# A nanobody against the helices and loops of a DUF2384 domain

This site asks a binder to cover greasy helical side chains while also satisfying the exposed backbone and acidic groups beside them. Burying hydrocarbon pays, but burying a charge or a backbone amide without a partner costs. The target is a DUF2384 domain-containing protein from Mycobacteroides chelonae, and the binder is a 113-residue nanobody.

Target sequence: MASGAVDAEPSLDPREVVMAQARMILGDPLAALVNGSLSEPADSGQRDVQFMRSSVALAAFRLVAERNGEGLAKNWLISANGMADEAPVDLLYQGRYSDVMAAAETLVLSQ

Starting nanobody: QVQLQESGGGLVQPGGSLRLSCAASGTFNRRRALGWYRQAPGKERELVASITFRGVAIYAESVEGRFTISRDNVKNTLYLQMNSLKPEDTAMYYCRDILDTSWGQGTQVTVSS

Predicted complex (target, then binder):
């Protein structure tokens, strides 16, 4: 057994904490769409991708929700807009995280 | 409020295929992500597949490779193509905006010899 497995107390993987927060805050269907999967990650690389998507989704959600309410923020995450017909979740799938945050900031500033 | 109506269910033998449809009635926000859910007798309702306006789809592990979700954004119609059907696919199937809180009547799929 490796020395880093468990010593005195169990520890939580920080990535799993963020992904659990996404499920709690956004709800299971939206969180699954954010992650791009209904399944648990198969490996650490896929876990890193889901962690990044959840982190960016939550950051954008909180920014929009603070100004416009949680309902609008959730609707915004899954709604295609603009000329590209892409929702924020579509940008997450492409790894375009800064574009998600820019879209959230643009929405908030246009209010 | 989005109003969607399911159709296309029926009785089929194992290995068969069905195509479910979900048509909008009334006002429909066609730019939101949509999904198909199912509920087998005695089980909780589960998300089977969802799709964004742009066509990015995700599937439950139990149906991946056999089911295909698609949407026609011109007709405002959602589809579920179900191939290689198994008895465990027997359920009432529902379509819905993934943020909606209400359910339609559903369409029954029964896979039995």

Every structure here is a model, and every verdict on binding is computed from it rather than measured. Numbering is sequential along each chain, not by an antibody convention.

At the start, the binder's CDR1 pairs backbone to backbone with target I78 and A80. CDR2 runs from the acidic D85, E86 and D90 of the target across to its L33, and CDR3 rests on target P29, I78 and their neighbors. Each mutant is made from the running best and compared with it.

## CDR2 and the acidic patch

The first mutant combines F53Y, V56I and I58V in CDR2, and is predicted to improve binding. Binder Y53 covers target A80 and D85 as the phenylalanine did. I56 keeps target Y93 and adds D90, while the shorter V58 retains target A32, L33 and G36 and picks up S37 and L38. A closer fit may explain the gain, though no single mutation can claim it. This becomes the running best.

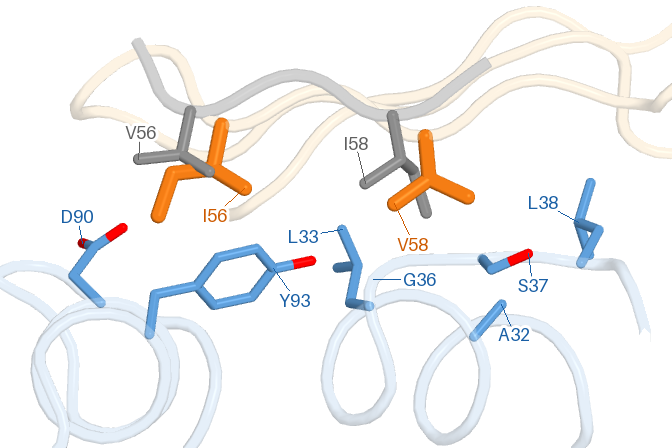
I58V and V56I near target A32, L33, G36 to L38, D90 and Y93, with old side chains gray, new ones orange and target residues blue. Dashes in these pictures mark polar contacts in a single prediction; only those that persist from model to model count as bonds in the text.

R31K, in CDR1, leaves predicted binding about the same. Lysine preserves the backbone hydrogen bond to target A80 and the salt bridge to D85, and also lies against D85. Either long cation seems to serve, and the running best keeps arginine.

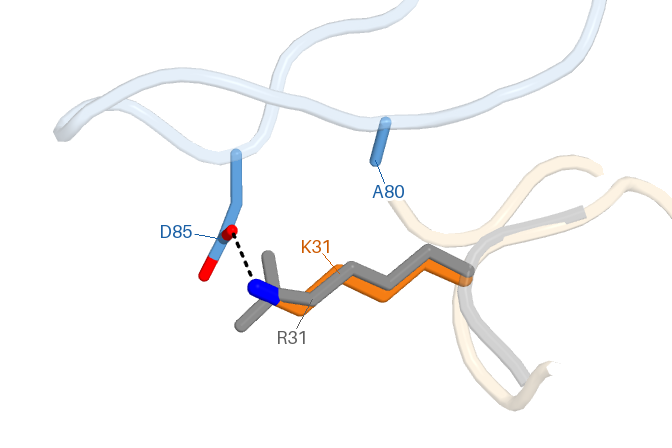
R31K beside target A80 and D85.

V58H is strongly disfavored by the calculation. Histidine makes hydrogen bonds to target Y93 and the G36 backbone, but gives up valine's contacts with A32, L33, S37 and L38. The new polar bonds apparently cannot repay the loss of that largely nonpolar seat.

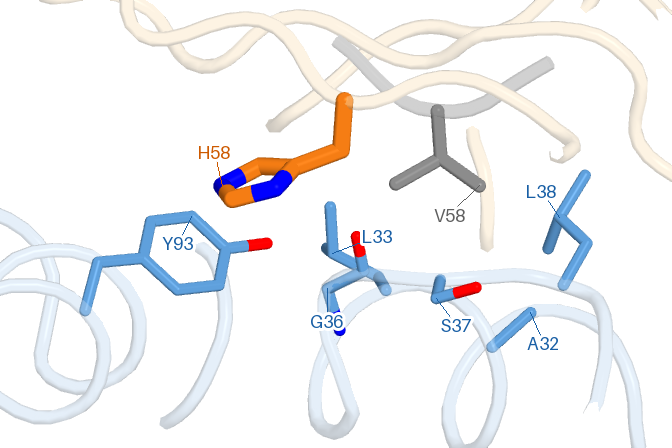
V58H among target A32, L33, G36 to L38 and Y93.

With T52Y, predicted binding is far weaker. The binder's threonine touches target L33 and hydrogen-bonds to D90, a small side chain serving both kinds of surface. The tyrosine mutant cannot be placed reliably, so crowding by the ring is only a likely explanation.

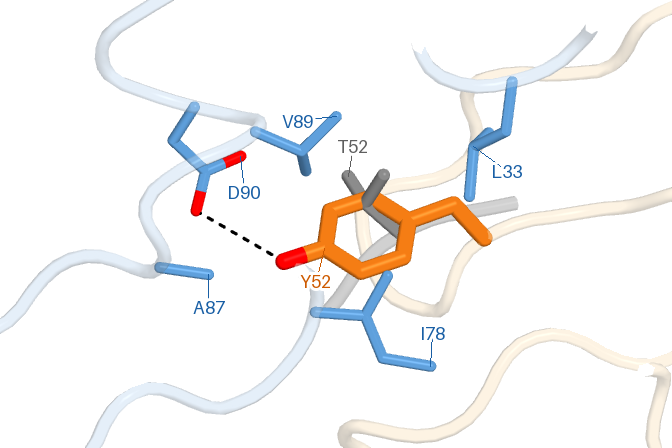
T52Y with target L33, I78, V89 and D90.

R31K together with R54Y is expected to hurt badly, and yields no trustworthy complex. In the running best, R31 pairs with target D85, and R54 lies along D85, E86 and D90. Since R31K alone is neutral, suspicion falls on R54Y, which takes a positive charge away from that acidic cluster.

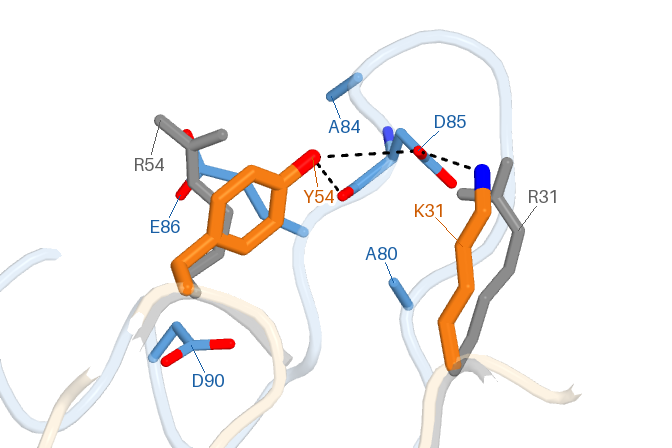
R54Y and R31K near target A80, D85, E86 and D90.

The CDR2 pair S50R and Y53R is predicted to impair binding severely. Binder S50 only grazes target L33, while Y53 covers A80 and D85; the mutant's placement is uncertain. An arginine may not fit at 50, or the ring may be missed at 53. Adding positive charge near an acidic surface is evidently not enough.

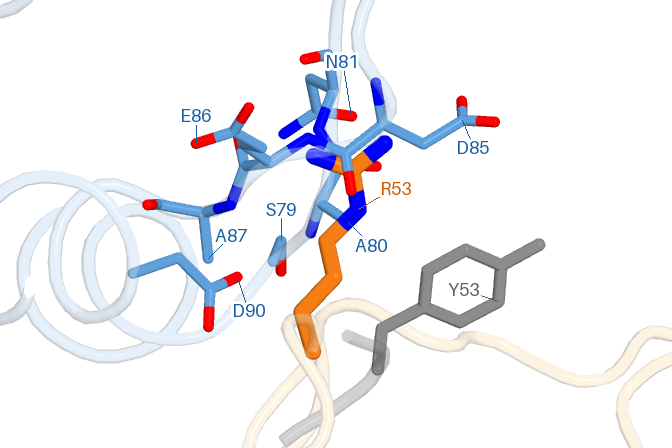
Y53R near target A80, D85, E86 and D90, with the mutant laid onto the earlier design's pose.

## The helical surface and its rim

I98L, in CDR3, is favored by the calculation. The residue keeps target P29 and L33 and trades I78 for L30, which binder L99 now reaches as well. Moving the side-chain branch one carbon outward probably suits this hydrophobic surface better. The running best now carries L98.

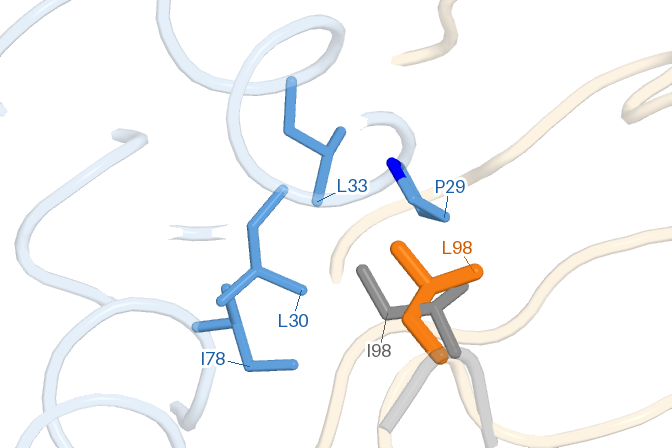
I98L against target P29, L30, L33 and I78.

Predicted binding falls steeply for the combination of A33Y, I56L and Y59H, with no dependable model of the complex. Binder A33 sits against target I78 and bonds to its backbone, I56 touches D90 and Y93, and Y59 just brushes L38. A tyrosine at the close backbone pairing is the natural suspect, but the mutations are not separated.

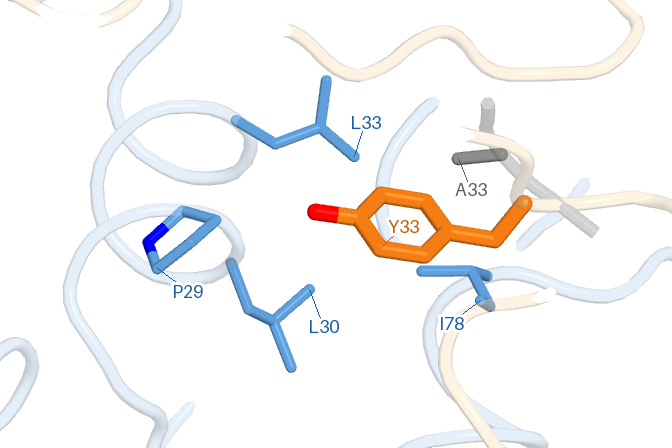
A33Y near target P29, L30, L33 and I78.

A mutant with T52S, V58I and L99D is also expected to bind far more weakly, and its position on the target is unresolved. Serine removes a methyl from binder T52, which contacts target L33 and D90, and isoleucine enlarges V58 beside L33 and L38. Aspartate puts a charge where L99 meets target L30, K74, N75 and I78. Burying that carboxylate could be costly even with a lysine nearby, although the blame may be shared.

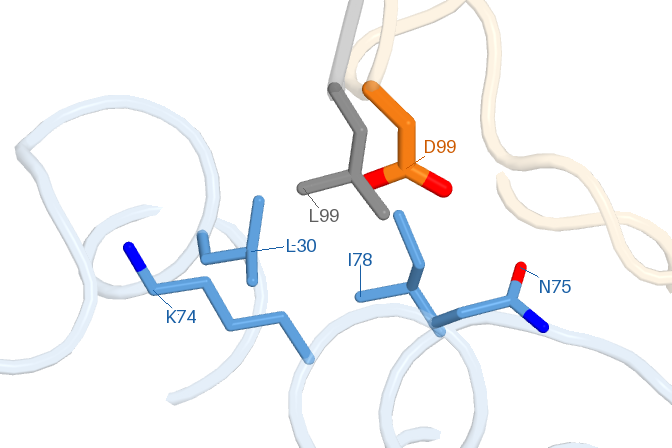
L99D near target L30, K74, N75 and I78, with the mutant laid onto the earlier design's pose.

V58I alone makes no real difference to the prediction. Isoleucine keeps valine's contacts and adds target A32, while binder L98 slips off L30. Both branched hydrocarbons seem to fit, suggesting that position 58 drives neither the preceding loss nor the first mutant's gain. Valine stays.

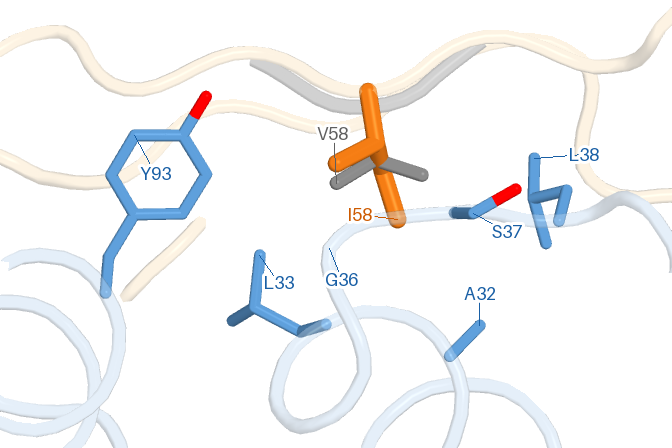
V58I among target A32, L33, G36 to L38 and Y93.

For R30S in CDR1, the calculation is indifferent. Neither arginine nor serine makes a lasting contact with the target, so this charge appears dispensable. The mutation is not carried forward.

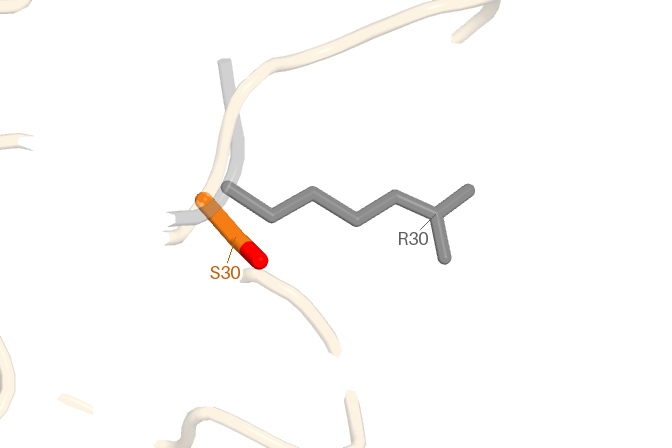
R30S, with no target residue close enough to draw.

Combining R30S and V58I again leaves predicted binding essentially unchanged. Binder position 30 stays clear of the target, I58 gains target A32 but loses L38, and binder R32 loses its contact with I78. These shifts seem inconsequential, and the running best stands.

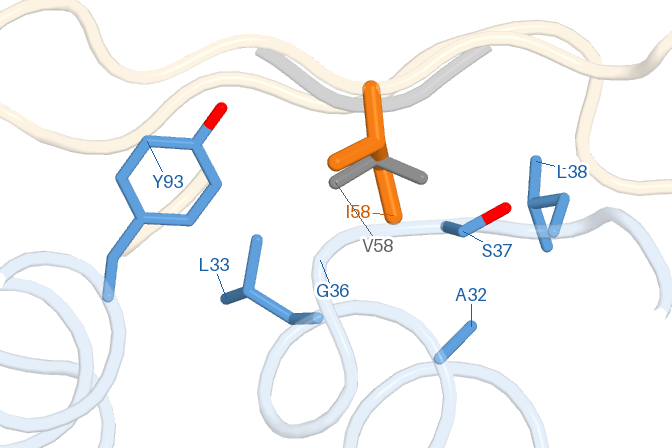
V58I in the double mutant, near target A32, L33, G36 to L38 and Y93.

R54E with V58T is heavily disfavored, and the model finds no convincing way to seat it. Glutamate replaces an arginine lying against target E86 and D90, inviting repulsion. Threonine keeps valine's shape but brings a hydroxyl to target L33 and L38. Either could hurt, though the charge reversal fits the earlier result with R54Y.

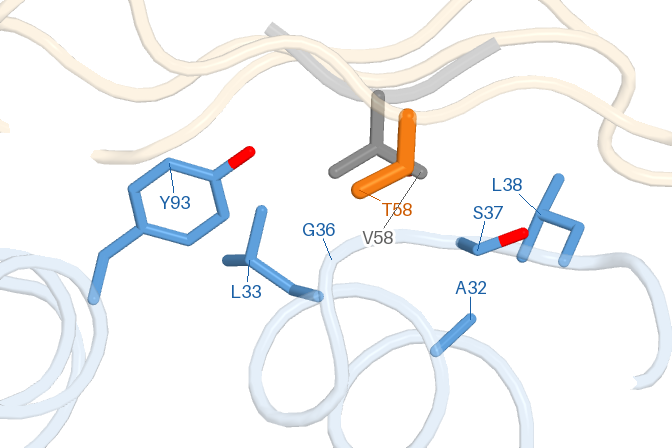
V58T near target A32, L33, G36 to L38 and Y93.

## CDR1 and the neighboring contacts

N29F is predicted to impair binding. The binder's asparagine lightly touches target N75 and S79, whereas phenylalanine finds no stable partner, although binder R32 gains S79. The contacts explain little here; perhaps this polar edge offers a ring nothing to bury against.

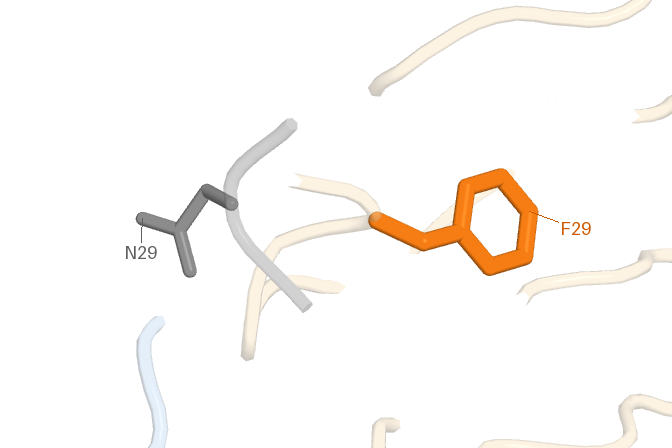
N29F, with the old binder laid onto the new pose and no target residue close enough to draw.

L98P makes predicted binding much weaker. Proline keeps target L30 and touches I78 but abandons P29 and L33, and binder V58 loses L38. Isoleucine and leucine both reach P29, so proline's short reach, or its constraint on the CDR3 backbone, probably matters.

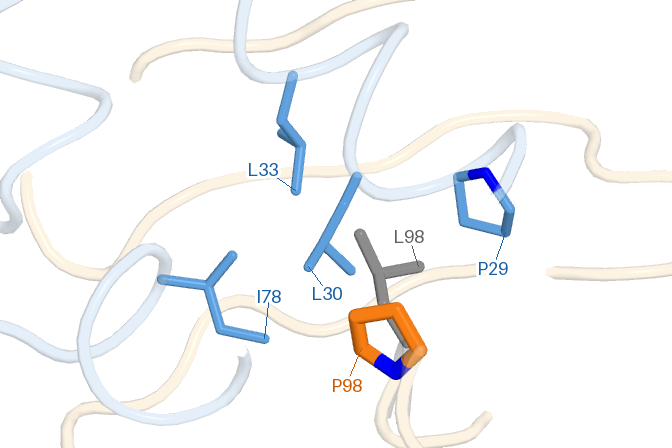
L98P against target P29, L30, L33 and I78.

Together, R31D, I56F and Y59W are expected to hurt greatly. Binder D31 keeps the backbone pairing with target A80 but loses arginine's other contacts there and the salt bridge to D85. F56 adds target Q94 to D90 and Y93, and W59, like the tyrosine, only skims L38. Binder T52, V58 and L98 also lose contact area with target D90, L33 and L30, respectively. An acid facing D85 is a plausible cause, but the larger rings may contribute.

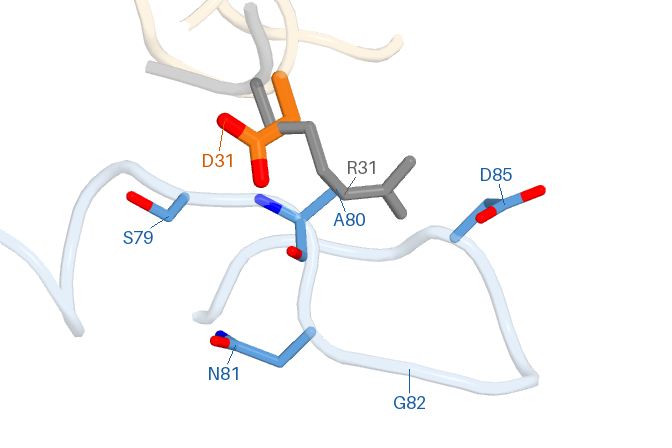
R31D near target S79, A80, N81, G82 and D85.

With L34M and I56T, predicted binding is stronger. Binder T56 still touches target Y93 and now hydrogen-bonds to D90, a carboxylate that isoleucine merely lay against. Position 34 in CDR1 has no persistent target contact as either residue, and binder L98 loses target L30. The new hydrogen bond is an attractive explanation, but methionine could act indirectly within the nanobody. Both mutations enter the running best.

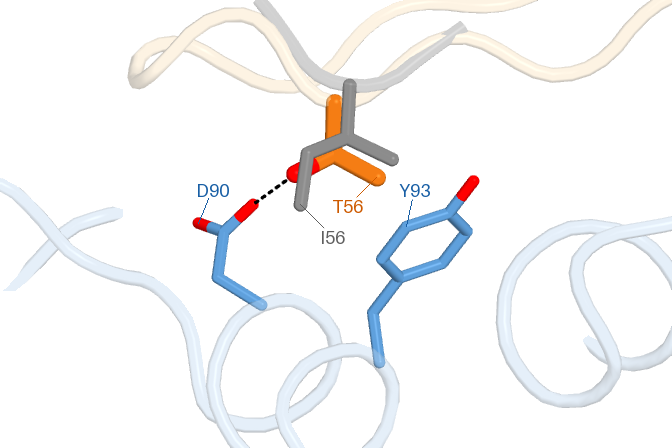
I56T beside target D90 and Y93.

## The assembled interface

That mutant is the best design overall. It differs from the start by L34M, F53Y, V56T, I58V and I98L, has a confidently modeled interface, and is predicted to bind far better.

Final nanobody: QVQLQESGGGLVQPGGSLRLSCAASGTFNRRRAMGWYRQAPGKERELVASITYRGTAVYAESVEGRFTISRDNVKNTLYLQMNSLKPEDTAMYYCRDLLDTSWGQGTQVTVSS

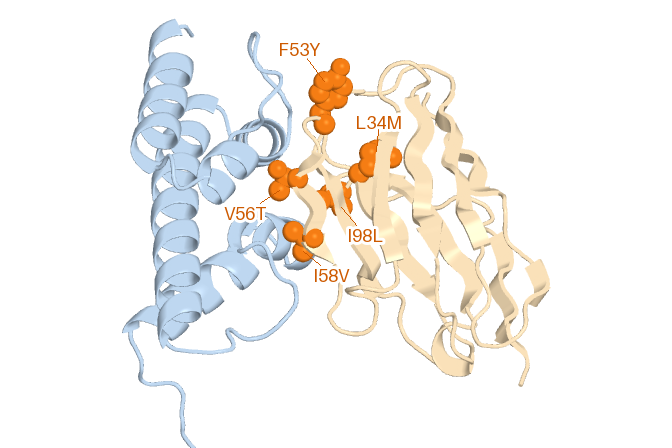
The final complex, with the target pale blue, the binder pale orange and side chains that differ from the start as orange spheres.

The predictions favor keeping the CDR1 backbone paired with target I78 and A80, with binder A33 small and the polar N29 and R32 bonding to target N75. At the acidic patch, they favor arginine or lysine at binder 31 for target D85, arginine at 54 for E86, and an aromatic ring at 53 over A80. Threonines at binder 52 and 56 offer hydroxyls to target D90 while touching L33 and Y93, respectively.

The nonpolar surface is best served in these models by valine or isoleucine at binder 58, against target A32 and L33, and by leucines at 98 and 99, covering target P29, L30 and I78. Framework L47 adds contact with target P29 and L38, while binder position 30 tolerates serine.

The clearest things to avoid, each disfavored on its own, are tyrosine at binder 52, histidine at 58, proline at 98 and, less severely, phenylalanine at 29. The combined mutants also argue, less directly, against acids at 31, 54 or 99 and bulky side chains at 33 or 50.